# An antibody Fv against a leucine-rich repeat protein

The surface this antibody covers is mostly loops, with a little strand at one edge, and it mixes charged side chains with tyrosines and small polar and nonpolar residues. It belongs to a leucine-rich repeat domain-containing protein from Clostridium beijerinckii, of which the sequence below may be one domain.

Target: MECIKAGEFDILKSTSGIVKFNRKVPWGPGITGIPLVIPGKIGDIEIKSIGNSGFYECEYLTDVTIPDSVTSIGNNAFGRCVSLKSIIIPDSVKSIGHDAFYACDHAVFYVKSEKTKQYLITYGISPSRIILNTK

Starting Fv: VH: QVQLQQSGAELVRPGTSVKMSCKAAGYDSTHKFMGWIKQRPGHGLEWIGDIFPGTGFRNYNEKFKVKATLTADTSSVTAYMQLSSLTSEDSAIYYCTRTGLGQFAYWGQGTLVTVSA VL: DIVMTQSPSSLAMSVGQKVTLSCKSSQSLSWDDDDYSMLAWYQQKPGQSPKMLVYFDSDRASGVPDRFIGSGSGTDFTLTISSVQAEDLADYFCQQSFNNPRTFGAGTKLELK

Co-folded model of the target and the binder:
């Protein structure tokens, strides 16, 4: 198991390339109102997926960048992230589990291709909440 | 510590409605879910639903979706639950809770509702 | 809905005895490769609100004595009280937070002999 630290706390953990928030971290600077950039690697291990319920109920999480090493987003991965304003979805994502963005009603999805935009629409994200940025 | 203060006991007639309140003391709780739980003798504990006061997002147990209406006032850090079309089945103690990471970490003292013909 | 089944329904014990309470869920309460389950234990004394004792199947809540030990995984969970004290006489409930609706077991009543 590999971890990413914010100050004295391990805020992310990875097992075999599956990344999750470390729920035993007290609510603090690593998550509360701070943009999160998930790295493409933790230690020597490439991050391949966002784990099931990995960030479930991370209530103060506002911004997330998902690295282009990630191919799947798990069930309920960002469920009840009620303060989430923006999330960057890379073209590498090929599957998104059920309810991955449940209760993320204010989130805007940034994508880099029309194909990913159409995938999110088919998944059920309102087109008005998807911003295509081809740069 | 978070403390939850609930409104007082209610004695009401069948077919009416009742609205109860739950106020969080001393902290900004608008960014945490406030839950509601029903307790009757012989029926245990039943989760009614929850609300996130900061956005007003609500989630209901399907069993209570018609019976209960959850609202919140973010300026006063108060959650409300209205129960409609009361019957004797609604006589219970109703707890509010503050949910920490999906668990019910803090509980109010409960509001006793008695529906009497 | 996830059904939570507790046993026994009641238990009479003497002070100092070890108590083991059982809670079983109708499906697993953990995601793949997690080392914890979305399972909590609550204590309710007569005339009082419930109080959380354990969350994530085994983590004790703040201020809870060390004699309260949660364990288990998958669908089978236990709460152990290593040496029962008089103040431990209460109803004990398990609760899952894996799915909505959140659901509770029917409870175990712990009484003093």

Numbering runs sequentially along each chain, without an antibody numbering scheme. All structures are computed, and every effect on binding comes from a calculated interface score, not a measurement.

At the start, VH Asp50 forms a salt bridge with target Arg80, while VH Phe33, Phe52 and Phe57 cover the area around target Val82. Aspartates in VL pair with target Lys20 and Lys24, and VL Arg102 pairs with target Glu57. Each mutant is built on the running best, and its mutations carry forward only if it improves on that design.

## 1. VH Thr30 and Arg58

Alanine in place of VH Thr30, with threonine in place of VH Arg58, is predicted to be damaging. Neither original residue, in CDR-H1 and CDR-H2 respectively, touches the target consistently, and the mutant cannot be placed reliably. The contacts do not explain the loss.

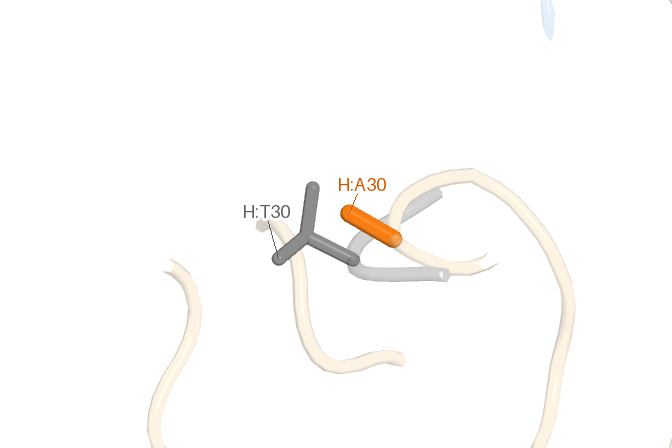
Alanine in place of VH Thr30, with no target residue near enough to draw; close-ups show old side chains in gray, new ones in orange and target residues in blue. These views use one predicted model apiece and draw its polar contacts as dashes; the description keeps to bonds found in a majority of the models.

## 2. VH Thr99

With serine in place of VH Thr99, the mutant is inferior by the score. This CDR-H3 threonine only grazes target Glu59, and the mutant's binding mode is uncertain. The missing methyl group may help shape the loop, though the contacts cannot show this.

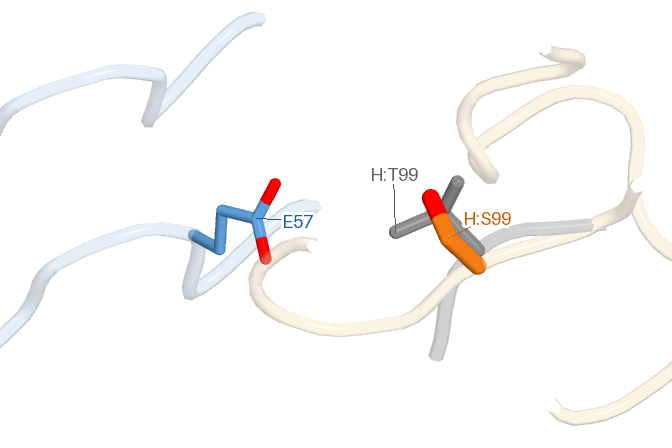
Serine in place of VH Thr99, overlaid on the earlier pose, with target Glu57.

## 3. VH Ser29, Gly102 and Gln103

Phenylalanine in place of VH Ser29, leucine in place of VH Gly102 and alanine in place of VH Gln103 are together predicted to be advantageous, giving a new running best.

In CDR-H3, Gly102 offers a backbone hydrogen bond to target Glu57, whereas leucine lies against both Glu57 and target Arg23. Charged side chains have hydrocarbon stems that a leucine can cover. Positions 29 and 103 make no lasting contact before or after, and some contacts disappear, including that of VH Leu101 with target Trp27. Leucine is a plausible contributor, but this mutant does not isolate it.

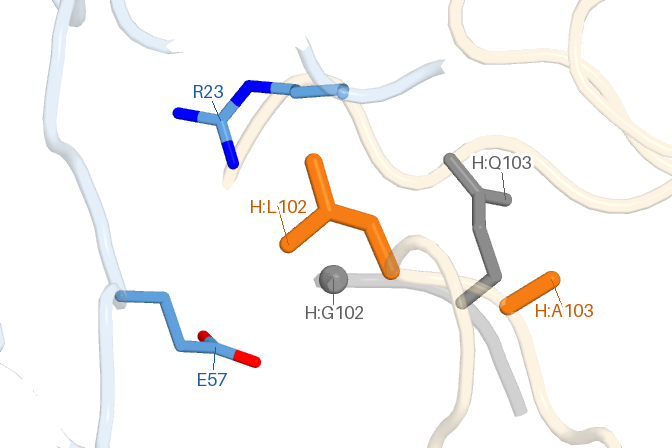
Leucine in place of VH Gly102 and alanine in place of VH Gln103, with target Arg23 and Glu57.

## 4. VH Leu101

Valine in place of VH Leu101 is superior by the score and joins the running best. The leucine now only brushes target Arg23, while valine rests against target Trp27. The shorter, branched side chain may fit better beside the newly enlarged position 102.

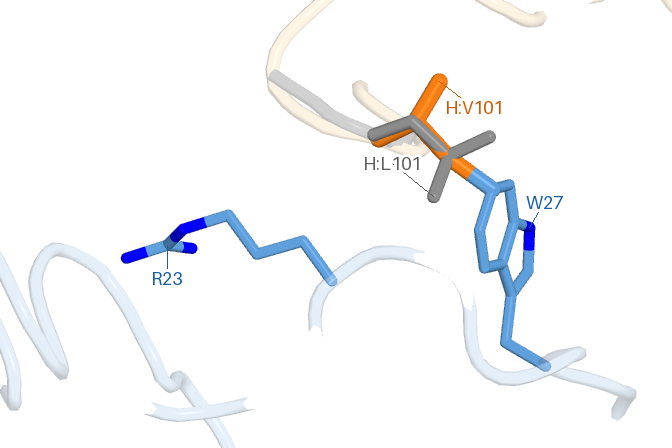
Valine in place of VH Leu101, with target Arg23 and Trp27.

## 5. VH Gly26 and VL Trp31

Combining glutamine in place of VH Gly26 with phenylalanine in place of VL Trp31 gives a mutant that is inferior by the score. Phenylalanine keeps the tryptophan's contacts with target Arg23, Ser53 and Tyr56, while glutamine loses the glycine's faint touch on target Pro29.

Elsewhere, VH Lys32 loses its salt bridge and VH Phe33 its backbone hydrogen bond, both to target Glu59, and VH Val101 leaves target Trp27. Replacing glycine may disturb CDR-H1, but either mutation could be responsible.

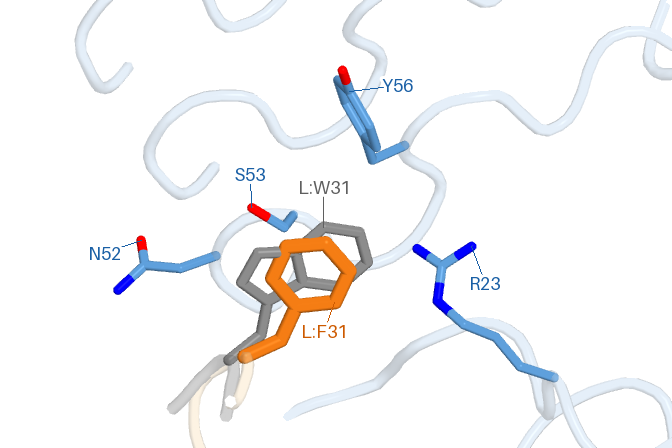
Phenylalanine in place of VL Trp31, with target Arg23, Asn52, Ser53 and Tyr56.

## 6. VL Arg102

Serine in place of VL Arg102 is predicted to be damaging. The CDR-L3 arginine bridges to target Glu57, which serine does not reach. VH Asp50 now lies near that glutamate, and the VH Val101 contact with target Trp27 goes. The arginine probably supplies a needed positive charge among these acids.

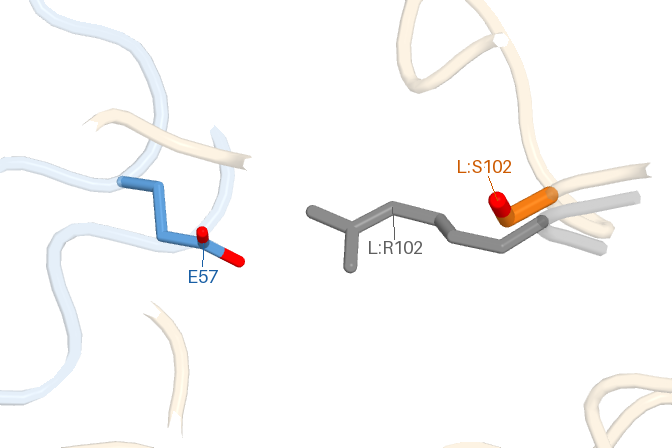
Serine in place of VL Arg102, with target Glu57.

## 7. VL Tyr36

Glutamate in place of VL Tyr36 is predicted to be advantageous, and the running best adopts it. Like the tyrosine, it lies against target Lys24, but it also forms a salt bridge with target Lys13, which VL Asp34 gives up. VL Asp35 gains a bridge to target Lys20, while VH Val101 loses target Trp27. Another acid in CDR-L1 seems to suit this lysine-rich edge.

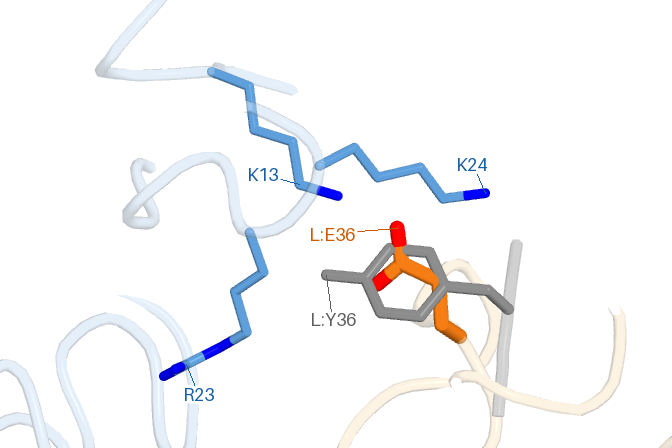
Glutamate in place of VL Tyr36, with target Lys13, Arg23 and Lys24.

## 8. VH Phe57

Tyrosine in place of VH Phe57 is predicted to be tolerated, with essentially no change, so phenylalanine stays. Both rings cover target Val82 and Ala103, and tyrosine exchanges packing against target Tyr102 for a hydrogen bond to it. CDR-H3 gains contacts with target Trp27 while CDR-L1 loses salt bridges to target Lys13 and Lys20, so the effects may cancel.

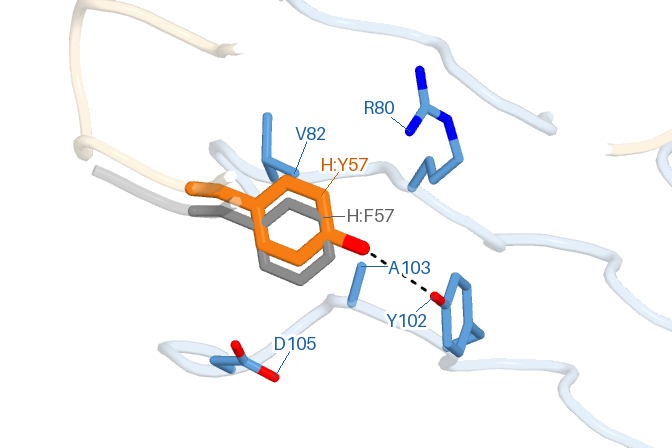
Tyrosine in place of VH Phe57, with target Arg80, Val82, Tyr102, Ala103 and Asp105.

## 9. VH Asp50 and VL Asn100

Isoleucine in place of both VH Asp50 and VL Asn100 is predicted to be severely damaging. No dependable pose emerges. The asparagine only skims target Tyr56 and Arg80, but the aspartate forms a salt bridge with Arg80 that isoleucine cannot make. Leaving that arginine unpaired is a likely cost, although the two mutations are not separated.

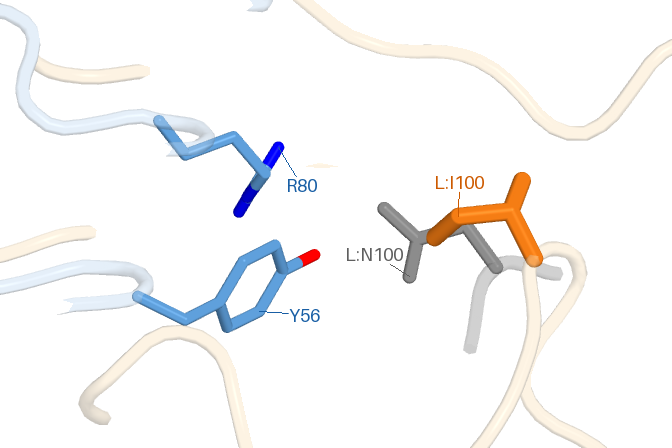
Isoleucine in place of VL Asn100, overlaid on the earlier pose, with target Tyr56 and Arg80.

## 10. VH Asp28 and Lys32

Asparagine in place of VH Asp28, together with valine in place of VH Lys32, is far inferior by the score. Lysine lies along target Glu59 and Tyr60 and pairs with the glutamate; short, uncharged valine hardly reaches either. Position 28 loses only marginal contacts with target Thr32 and Tyr60, so the lysine is the likelier, though unproven, source of the loss.

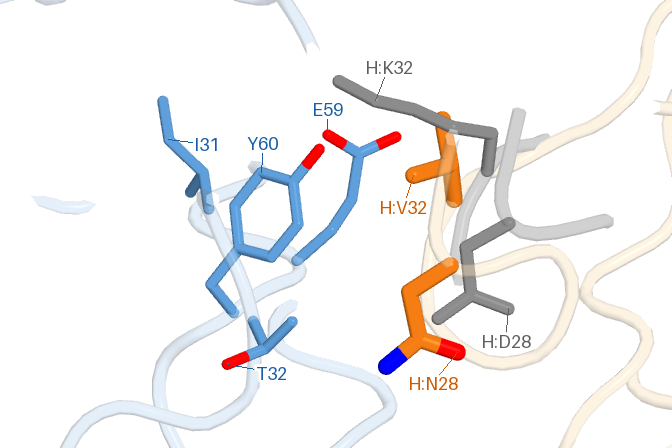
Valine in place of VH Lys32 and asparagine in place of VH Asp28, with target Ile31, Thr32, Glu59 and Tyr60.

## 11. VH Leu102

Aspartate in place of VH Leu102 is predicted to be highly damaging. The packing against target Arg23 and Glu57 shrinks to a glancing contact with the arginine. An acid might seem a natural partner for Arg23, but no salt bridge forms, and Glu57 probably repels it. Nonpolar bulk appears to serve this position better.

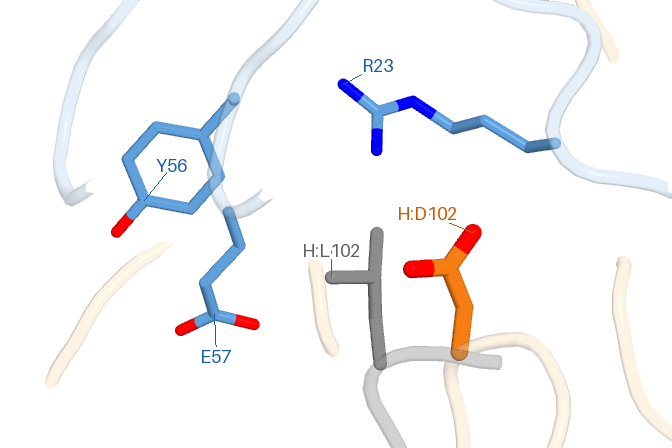
Aspartate in place of VH Leu102, with target Arg23, Tyr56 and Glu57.

## 12. VH Phe57, VL Glu36 and VL Phe56

This mutant has glutamine in place of VH Phe57, threonine in place of VL Glu36 and valine in place of VL Phe56, and it is far inferior by the score. It removes a ring from the target's Val82, Tyr102 and Ala103 patch, an acid from target Lys13, and a second ring from target Arg23. Without a trustworthy pose, the loss cannot be divided among them.

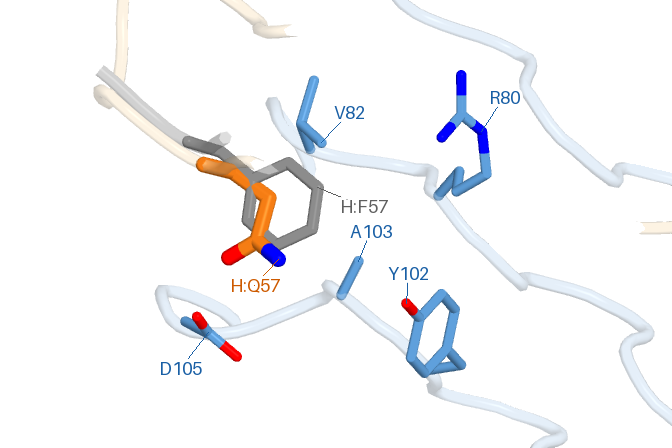
Glutamine in place of VH Phe57, with target Arg80, Val82, Tyr102, Ala103 and Asp105.

## 13. VL Trp31 and Asp32

Glutamine in place of VL Trp31 and tyrosine in place of VL Asp32 are jointly predicted to be damaging. Glutamine hydrogen-bonds to target Ser53 but lacks the tryptophan's contact with target Tyr56. Tyrosine bonds to the backbone of target Asn52 but forfeits the aspartate's salt bridge with target Lys20. The new hydrogen bonds apparently fail to repay the lost ring contact and charge pair.

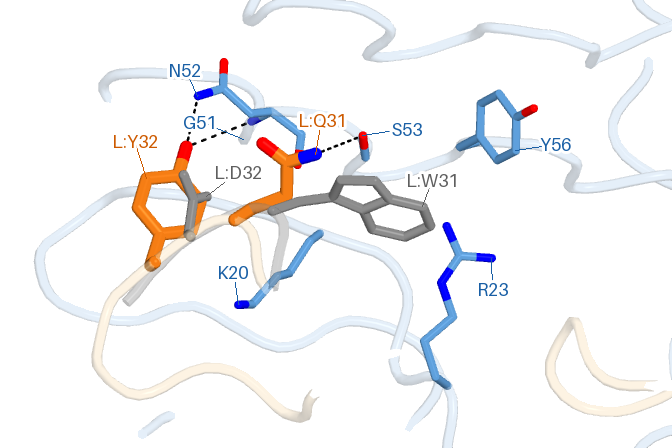
Glutamine in place of VL Trp31 and tyrosine in place of VL Asp32, with target Lys20, Arg23, Gly51, Asn52, Ser53 and Tyr56.

## 14. VL Asp35

By the score, leucine in place of VL Asp35 is inferior. Aspartate pairs with target Lys20, whereas leucine finds no regular partner. VL Asp32 also loses its bridge to Lys20, and VL Glu36 leaves target Lys24, suggesting that the acids of this loop work together.

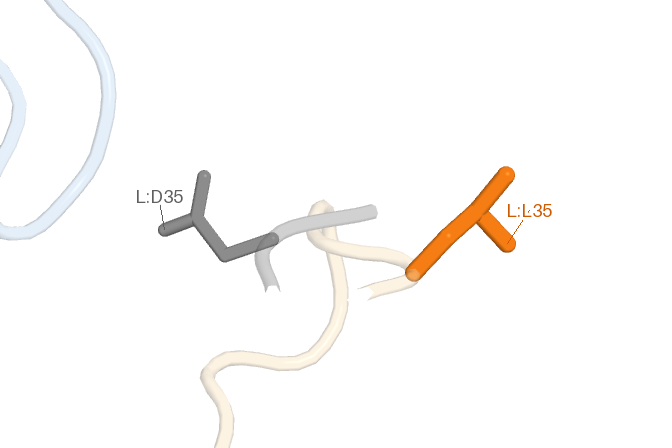
Leucine in place of VL Asp35, with the earlier binder overlaid on the new pose and no target residue near enough to draw.

## 15. VH Phe52, VH Asn59 and VL Trp31

Leucine in place of VH Phe52, valine in place of VH Asn59 and aspartate in place of VL Trp31 make a combination predicted to be severely damaging. Phe52 normally covers target Glu59 and Val82, Trp31 covers target Ser53 and Tyr56, and Asn59 grazes target Arg80 and Tyr102. Losing two aromatic surfaces could explain the result, but the mutant's placement is too uncertain to tell.

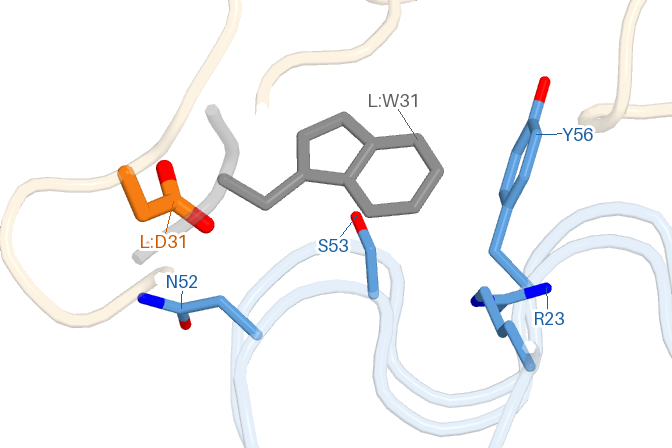
Aspartate in place of VL Trp31, overlaid on the earlier pose, with target Arg23, Asn52, Ser53 and Tyr56.

## 16. VH Asn59

Tryptophan in place of VH Asn59 is far inferior by the score. The asparagine has only slight contact with target Arg80 and Tyr102, yet the mutant yields no convincing complex. A large ring may crowd the nearby bridge between VH Asp50 and target Arg80. Light contact need not mean spare room.

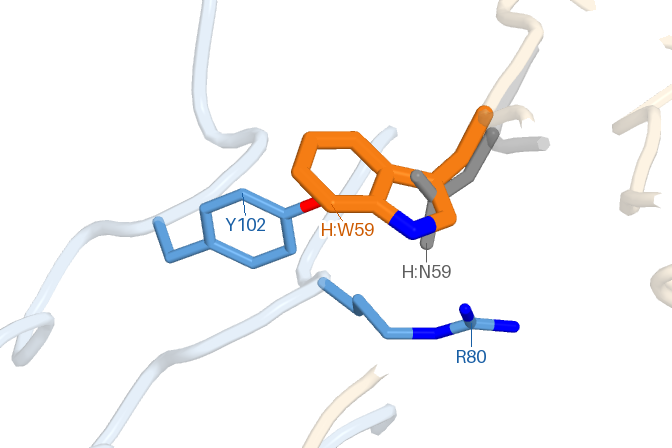
Tryptophan in place of VH Asn59, with target Arg80 and Tyr102.

## 17. VL Met38 and Asn100

Lysine in place of VL Met38, with histidine in place of VL Asn100, is predicted to be advantageous and becomes the running best. Histidine lies against target Arg80, which asparagine scarcely reaches, and lysine just touches target Ser53, where methionine has no stable contact.

VH Leu102 gains target Tyr56, VL Trp31 shifts its packing from target Ser53 and Tyr56 to Asn52, and VH Phe57 loses target Tyr102. A flat ring may suit the arginine, but the gain belongs to the pair of mutations.

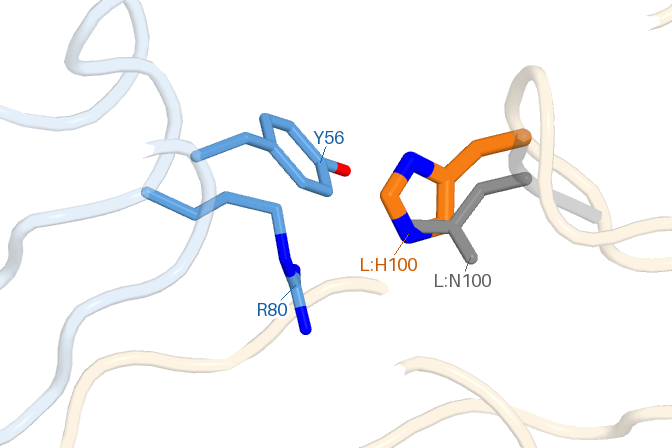
Histidine in place of VL Asn100, with target Tyr56 and Arg80.

## The final design

The best design overall carries Phe29, Val101, Leu102 and Ala103 in VH, and Glu36, Lys38 and His100 in VL. It is far superior to the start by the score, and its interface is predicted with confidence.

Final Fv: VH: QVQLQQSGAELVRPGTSVKMSCKAAGYDFTHKFMGWIKQRPGHGLEWIGDIFPGTGFRNYNEKFKVKATLTADTSSVTAYMQLSSLTSEDSAIYYCTRTGVLAFAYWGQGTLVTVSA VL: DIVMTQSPSSLAMSVGQKVTLSCKSSQSLSWDDDDESKLAWYQQKPGQSPKMLVYFDSDRASGVPDRFIGSGSGTDFTLTISSVQAEDLADYFCQQSFNHPRTFGAGTKLELK

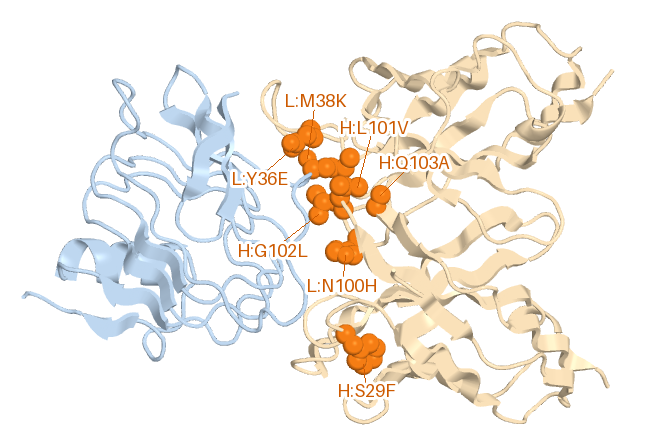
The final complex, with the target in pale blue, the binder in pale orange and side chains that differ from the start as orange spheres.

## What this target wants

The predictions favor matched charges: VH Lys32 for target Glu59, VL Arg102 for target Glu57, and VH Asp50 for target Arg80. The lysine-rich edge favors an acidic CDR-L1, though its pairings shift between models. In the final complex, VL Glu36 bridges to target Lys20, while VL Asp59 of CDR-L2 pairs with target Lys24.

Around these pairs, the models favor rings and nonpolar side chains. VH Phe33, Phe52 and Phe57 surround target Val82, with tyrosine about as good at 57. VL Trp31 sits by target Asn52 and Ser53, VL Phe56 on target Arg23, and VL His100 on target Arg80. In CDR-H3, valine is preferred to leucine at VH 101, and leucine at VH 102 covers target Arg23, Tyr56 and Glu57.

Single mutations argue against an acid at VH 102, tryptophan at VH 59, serine at VH 99, and removing the charge at VL 35 or VL 102. Combined mutants suggest, less firmly, that a binder should avoid giving up the other salt bridges or trading its aromatic rings for smaller, non-aromatic side chains.